Student: What is the target, and where does the binder sit?

Tutor: It is a HEPN domain-containing protein from Thermococcus. A 64-residue minibinder lays two helices against a largely helical site with adjoining loops, where acidic residues border a hydrophobic patch.

Student: The target sequence is: MSYKEWLKKAEKDLILSRLSLSEGIYDYAAFHAQQCAEKALKAFLVWSSKPIKKTHDIGELIILCSQIDGEFMELFELDVDLLTAYAVEARYPTLHEPDREEAERAIELAEIALSFVKSKITSP

The starting binder is: MTREEQIQALRERIALLRLRLGESQQYRADLDPGETEADGDFRRLIDFFQRLIAVDEARLAALQ

The predicted pose of the binder on its target:
């Protein structure tokens, strides 16, 4: 899968995240926000000719990207790795359900990750 | 944010992380034998929450 295909899927997840928020479905909004960030970071690894590891851990992906471009460590300062748990929690009933404020923050973090990756690919 | 606001925000985040950790631990304990994929998911999620709590507790200690 090309880096452009990874970015297209990341953008679709962001759309689904925003739609879920508007419908009051906050766990899916947070889930798709995590999926957006995961796919965006994987797009950067593919663009950089690096292998993709099967992982949902956003912090691990940030570290892998930072080995290519150290500025990716800024995503930790912005708390983007907090998204990691939403990918798992949404799969299982009775786990934590985010409220509206959490879902809005998750979307913001996904937007940060996606915009950061896009800027790196377009301004090498 | 003031120092006092940062302390309160960290306390609230740590409290929520501890609740989510406990929910994940209970769910894992209640899994049926053979639910190996779910068991792996919860093992990694529990580890993730424990690491985040440790980081936030260190941040909180540094502010106090």
């Amino acid at each position: 899968m090309s880096y452009k295909e990874w970015l297209k899927k990341a953008e679709k997840d962001l759309i689904l995240s925003r739609l879920s928020l508007s419908e009051g479905i906050y766990d899916y909004a947070a889930f798709h926000a995590q999926q957006c960030a995961e796919k965006a970071l994987k797009a950067f690894l593919v663009w950089s000719s690096k292998p993709i590891k099967k992982t949902h851990d956003i912090g691990e992906l940030i570290i892998l990207c930072s080995q290519i471009d150290g500025e990716f460590m800024e995503l930790f300062e912005l708390d983007v790795d907090l998204l990691t748990a939403y990918a798992v929690e949404a799969r299982y009933p009775t786990l934590h359900e985010p409220d509206r404020e959490e879902a809005e923050r998750a979307i913001e973090l996904a937007e940060i990750a996606l915009s950061f990756v896009k800027s790196k690919i377009t301004s090498p | 944010m003031t120092r006092e606001e940062q302390i309160q925000a960290l306390r609230e985040r740590i409290a929520l992380l501890r609740l989510r950790l406990g929910e994940s631990q209970q769910y894992r304990a209640d899994l049926d034998p053979g639910e190996t994929e779910a068991d792996g998911d919860f093992r990694r999620l529990i580890d993730f929450f424990q690491r985040l709590i440790a980081v936030d507790e260190a941040r909180l200690a540094a502010l106090q």

Tutor: Every structure and effect here comes from comparing computed predictions, with nothing measured.

Student: Leu16, on the binder's first helix, rests against target His96. Is Leu16Phe a stronger or weaker binder than the start?

Tutor: Neither; it is predicted to be about on par. The ring also reaches target Glu102, while binder Phe48 loses target Ala85, perhaps an even trade. The start remains the running best.

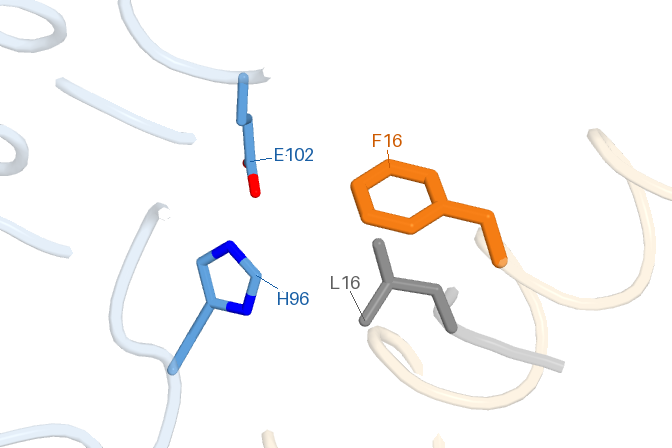
Leu16Phe beside target His96 and Glu102, with the old side chain gray, the new one orange and target residues blue. Only one of the repeated predictions is pictured each time, with dashes for its possible hydrogen bonds; the description keeps to bonds found in a majority of the models.

Student: Binder Arg20, on the same helix, forms a salt bridge with target Glu89 and touches His96. Does Arg20Gln loosen the hold?

Tutor: Yes, the predicted hold is reduced. No reliable pose emerges, but neutral glutamine cannot form that salt bridge, a likely cause.

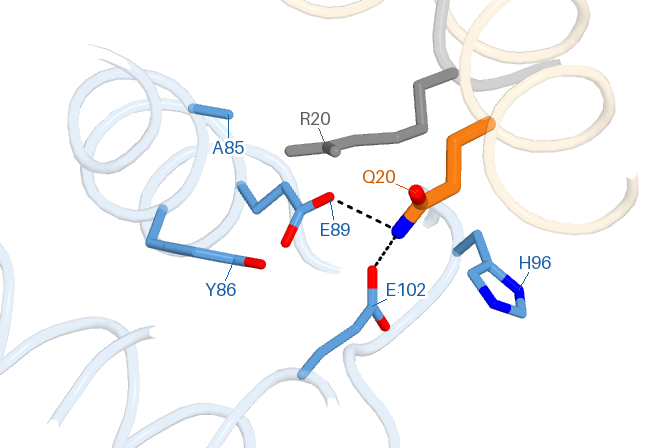
Arg20Gln with target Glu89 and His96.

Student: Arg20Asn/Phe49His changes that arginine and second-helix Phe49, which touches target Ala85. Is it a gain or a loss?

Tutor: Seemingly a loss, as modelled, with the binder's placement uncertain. Either the missing charge or the more polar ring could be responsible.

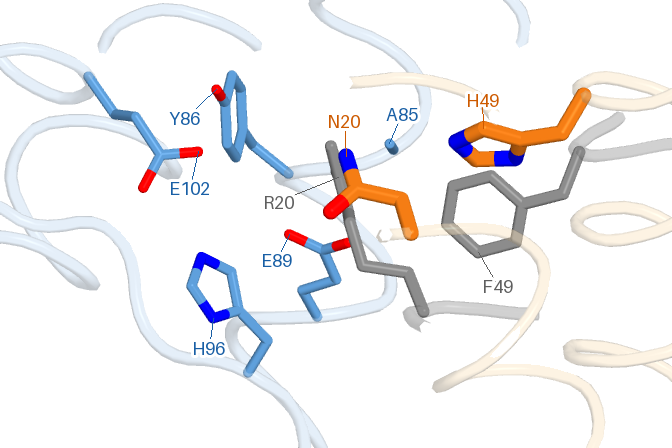
Arg20Asn/Phe49His with target Ala85, Glu89 and His96.

Student: Is Phe49Tyr alone, at that contact with target Ala85, a neutral change?

Tutor: No, it is predicted to be detrimental. There is no dependable structure to inspect, though both replacements tried here add polarity, so this spot may prefer a nonpolar ring.

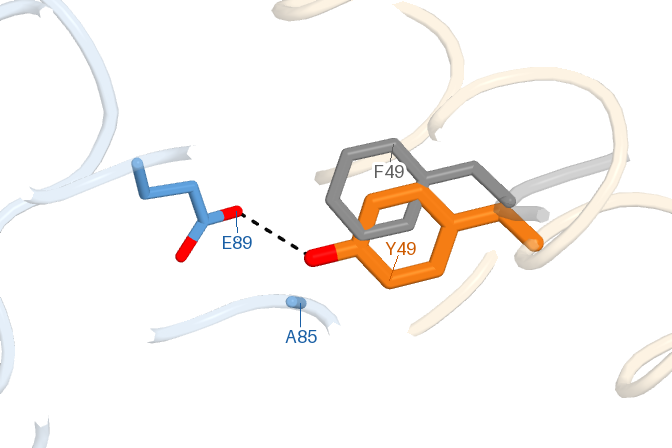
Phe49Tyr with target Ala85 and Glu89.

Student: Neighbouring binder Phe48 lies against target Thr84 and Ala85. Does Phe48Pro reduce affinity?

Tutor: Yes, it reduces predicted affinity, and the pose is unresolved. Proline lacks the backbone hydrogen a helix needs and probably distorts this one. The start is still the running best.

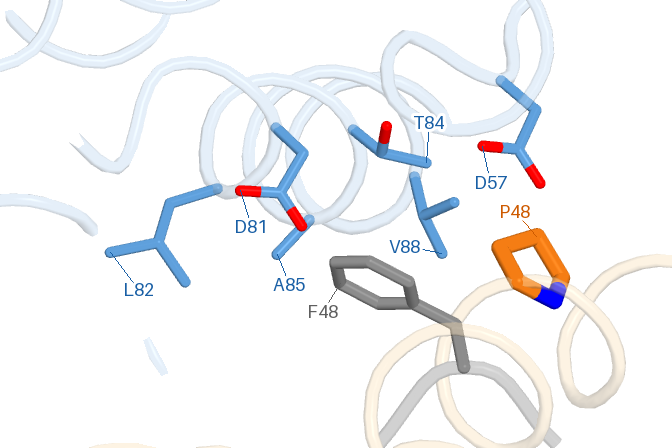
Phe48Pro with target Thr84 and Ala85.

Student: Further along the second helix, Leu52 touches target Leu82. Tell me what Leu52His does to affinity.

Tutor: It raises predicted affinity greatly and becomes the running best. Histidine keeps the Leu82 contact and adds a hydrogen bond to target Asp81, while binder Leu16 reaches target Glu102. A polar ring probably suits this boundary between hydrophobic and acidic surface, even though binder Glu12 and Arg13 now sit near like charges, target Glu101 and Arg105.

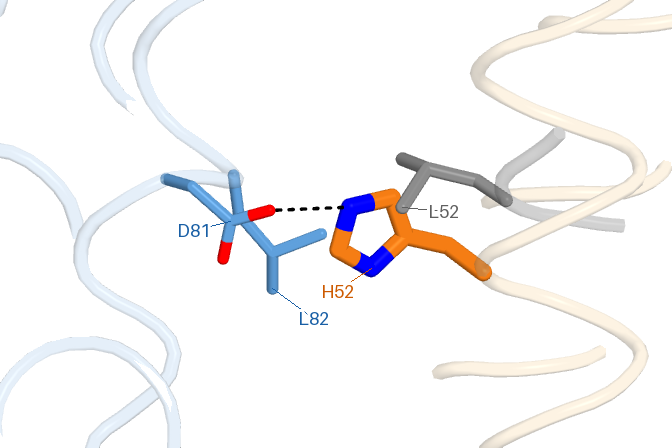
Leu52His with target Asp81 and Leu82.

Student: On that helix, Asp41 salt-bridges target Arg91, hydrogen-bonds to Tyr92 and touches Val88. Binder Phe42 leans on target Tyr92 and Leu95. Is Asp41Trp/Phe42Leu stronger or weaker than the running best?

Tutor: Far weaker, by prediction. Tryptophan touches target His56 and Val88 but makes neither polar bond, and leucine only grazes Leu95. Both losses plausibly matter, but their shares cannot be separated.

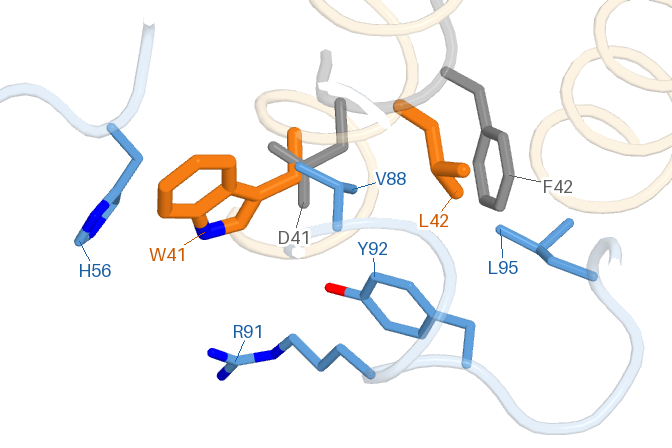
Asp41Trp/Phe42Leu with target His56, Val88, Arg91, Tyr92 and Leu95.

Student: Phe42Met/Phe48Lys replaces that same Phe42 and the ring now covering target Leu82, Thr84 and Ala85. Does it weaken the hold?

Tutor: No, the computed hold is about the same, so the pair is not kept. Methionine preserves the contacts with target Tyr92 and Leu95. Lysine gives up target Ala85 but forms salt bridges with Asp57 and Asp81, which may offset the lost ring.

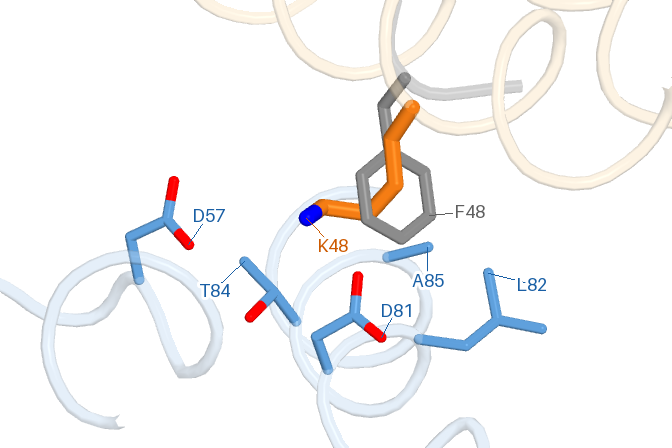
Phe48Lys with target Asp57, Asp81, Leu82 and Thr84.

Student: Phe42Met/Arg44Phe pairs that methionine with a mutation at second-helix Arg44, which has no consistent target contact. A gain or a loss?

Tutor: A predicted gain, and both mutations join Leu52His in the running best. Met42 again keeps its position's contacts, Phe44 settles against target Thr84 and Val88, and binder Leu45 reaches target Glu89. The added hydrophobic coverage is a plausible reason, although neither mutation appears alone.

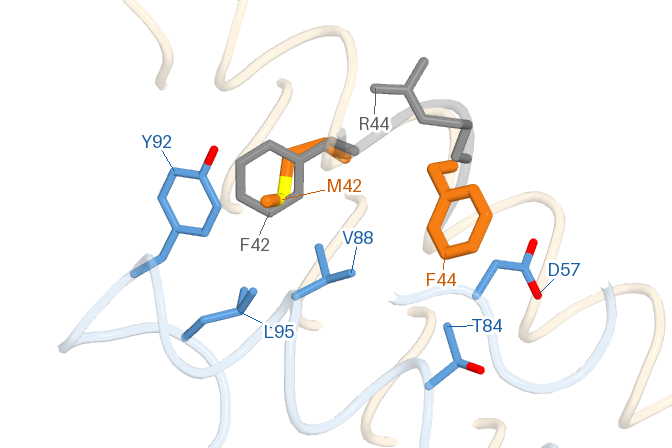
Phe42Met/Arg44Phe with target Thr84, Val88, Tyr92 and Leu95.

Student: Binder Arg20 now touches target Tyr86 as well as His96, and still pairs with Glu89. Is Arg20Val neutral for binding?

Tutor: No, it is predicted to be severely detrimental. Valine retains only His96, apparently too short for Tyr86 and without a charge for Glu89.

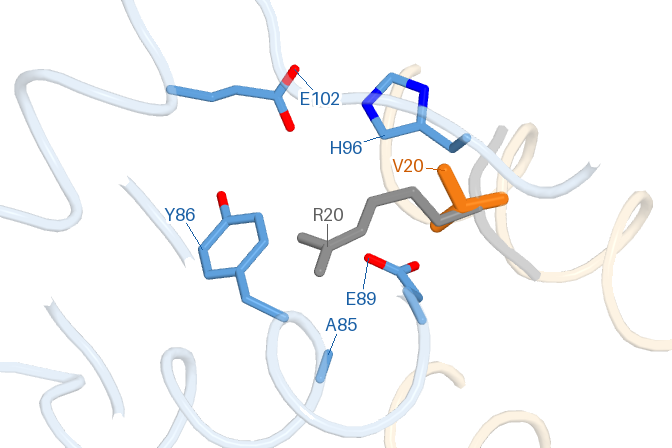
Arg20Val with target Tyr86, Glu89 and His96.

Student: Does Arg20Glu, replacing the same arginine, reduce affinity?

Tutor: Yes, modelled affinity falls sharply. Glutamate still touches target His96 but brings negative charge near Glu89 and Glu102, probably turning attraction into repulsion. Every replacement tried here removes the positive charge, and every such variant fares worse.

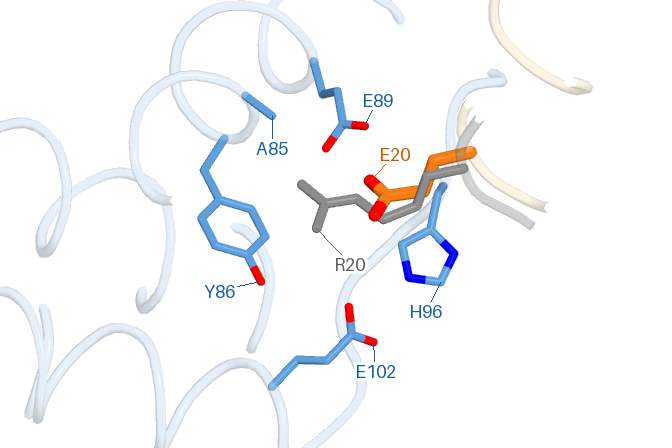
Arg20Glu with target Glu89, His96 and Glu102.

Student: First-helix Glu23 touches and hydrogen-bonds to target His96, close to the like-charged Glu89. Tell me what Glu23Gln does to affinity.

Tutor: It leaves predicted affinity essentially unchanged. Glutamine stays against His96, shedding both the charge conflict and the hydrogen bond, which may cancel out.

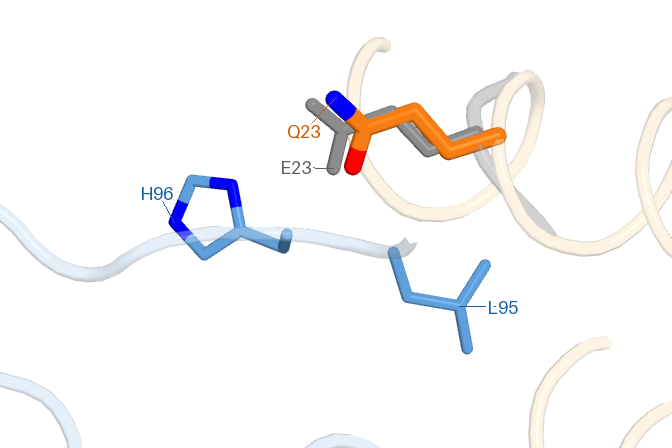
Glu23Gln with target Leu95 and His96.

Student: Second-helix Glu37 forms a salt bridge with target Arg91. Is Glu37Asp stronger or weaker than the running best?

Tutor: Neither; it is expected to bind about as well. The shorter aspartate loses the bridge and merely brushes target Tyr92, suggesting that this bridge contributes little.

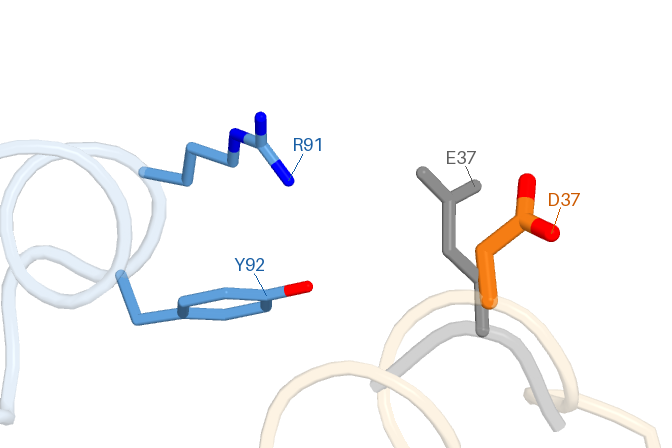
Glu37Asp with target Arg91 and Tyr92.

Student: First-helix Arg13 salt-bridges target Asp79, touches Leu82 and lies near Arg105. Binder Phe44 covers target Thr84 and Val88. Does Arg13Leu/Phe44Met loosen the hold?

Tutor: Yes, the predicted hold is much reduced. Leucine makes no lasting contact, methionine scarcely reaches Val88, and binder Arg20 loses target Tyr86. The cost could come from the lost polar link, the lost packing or both.

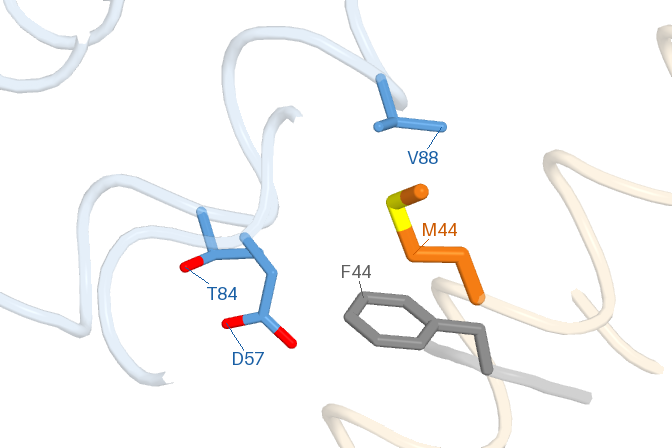
Phe44Met with target Thr84 and Val88.

Student: First-helix Tyr27 rests on target Tyr92 and Leu95. Is Tyr27His a gain or a loss?

Tutor: Seemingly a wash, as computed. Histidine keeps both contacts and adds a hydrogen bond to target Thr94. The contacts don't explain why that brings no benefit.

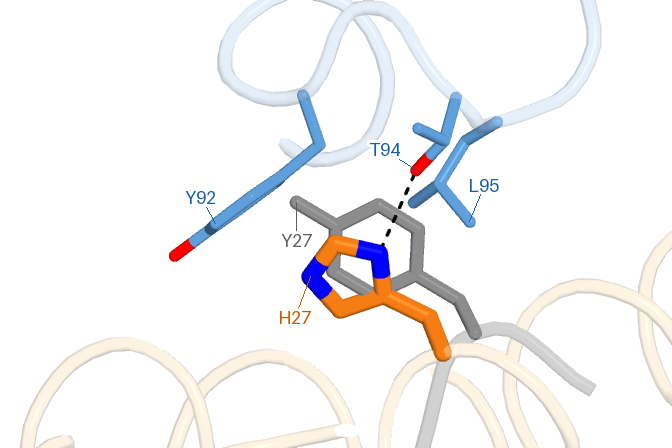
Tyr27His with target Tyr92, Thr94 and Leu95.

Student: Glu23Leu/Tyr27Phe changes that tyrosine and the glutamate bonded to target His96. Is it neutral?

Tutor: Yes, it is predicted to be neutral, so the running best stands. Leucine lies against target Leu95 and His96, and phenylalanine against Tyr92 and Leu95. Nonpolar packing seems sufficient along this loop.

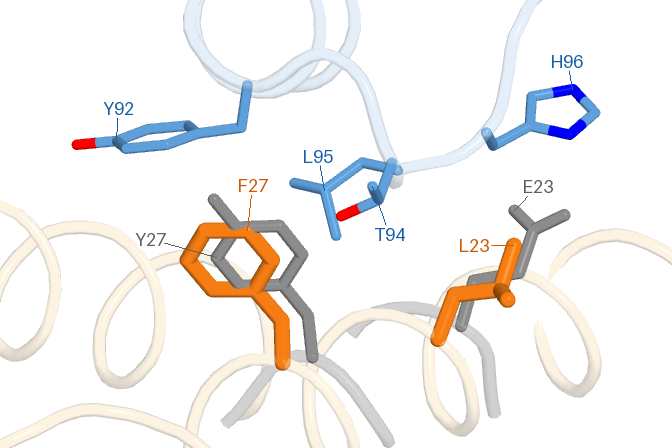
Glu23Leu/Tyr27Phe with target Tyr92, Leu95 and His96.

Student: Binder Arg13 still pairs with target Asp79, beside Leu82 and Arg105. Does Arg13Gln reduce affinity?

Tutor: No, it raises predicted affinity and is carried forward. Glutamine hydrogen-bonds to Asp79 without placing a positive charge near Arg105. That relief may outweigh losing the Leu82 contact and two salt bridges, its own and that of binder Glu37 with target Arg91. Leucine also removed the charge, but offered Asp79 nothing and came with a second mutation.

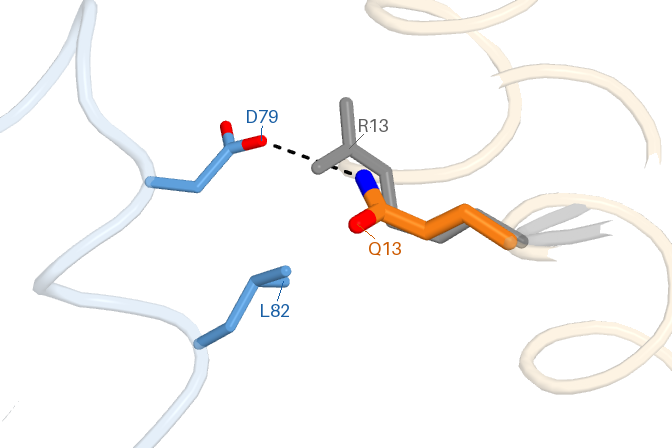
Arg13Gln with target Asp79 and Leu82.

Student: Which variant is best overall?

Tutor: Arg13Gln/Phe42Met/Arg44Phe/Leu52His, which has a confidently modelled interface and is predicted to bind far better than the start. Its sequence is: MTREEQIQALREQIALLRLRLGESQQYRADLDPGETEADGDMRFLIDFFQRHIAVDEARLAALQ

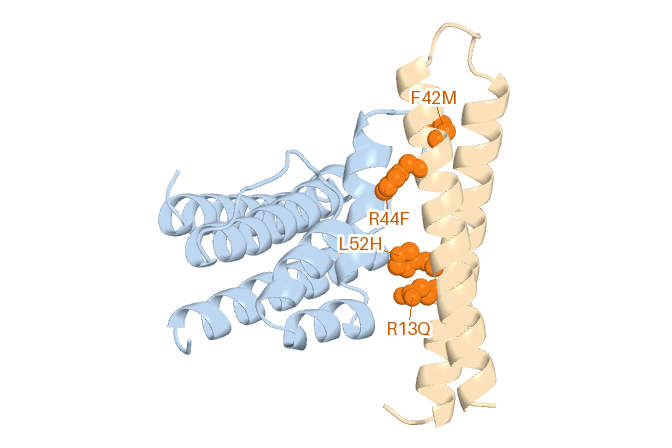
The final complex, with the target pale blue, the binder pale orange and side chains that differ from the start as orange spheres.

Student: What does this target want from a binder?

Tutor: The predictions favor hydrophobic coverage bordered by well-matched polar partners. Binder position 20 gives the clearest case, calling for arginine opposite target Glu89. Histidine is favored at 52, where it both packs and bonds to target Asp81, and glutamine at 13, where target Asp79 and Arg105 present opposite charges.

For coverage, they favor binder Phe44, Phe48 and Phe49 over target Thr84, Ala85 and Val88, with phenylalanine or methionine at 42 reaching target Tyr92 and Leu95. Binder Asp41 supplies polar bonds to target Arg91 and Tyr92. The evidence for 41, 42 and 44 comes only from paired mutations. Binder positions 16, 23, 27 and 37 tolerate the changes tried, and 48 accepts lysine alongside Met42.

The predictions argue against neutral or acidic residues at 20, proline at 48, more polar rings at 49, and combinations that strip away polar bonds and packing together.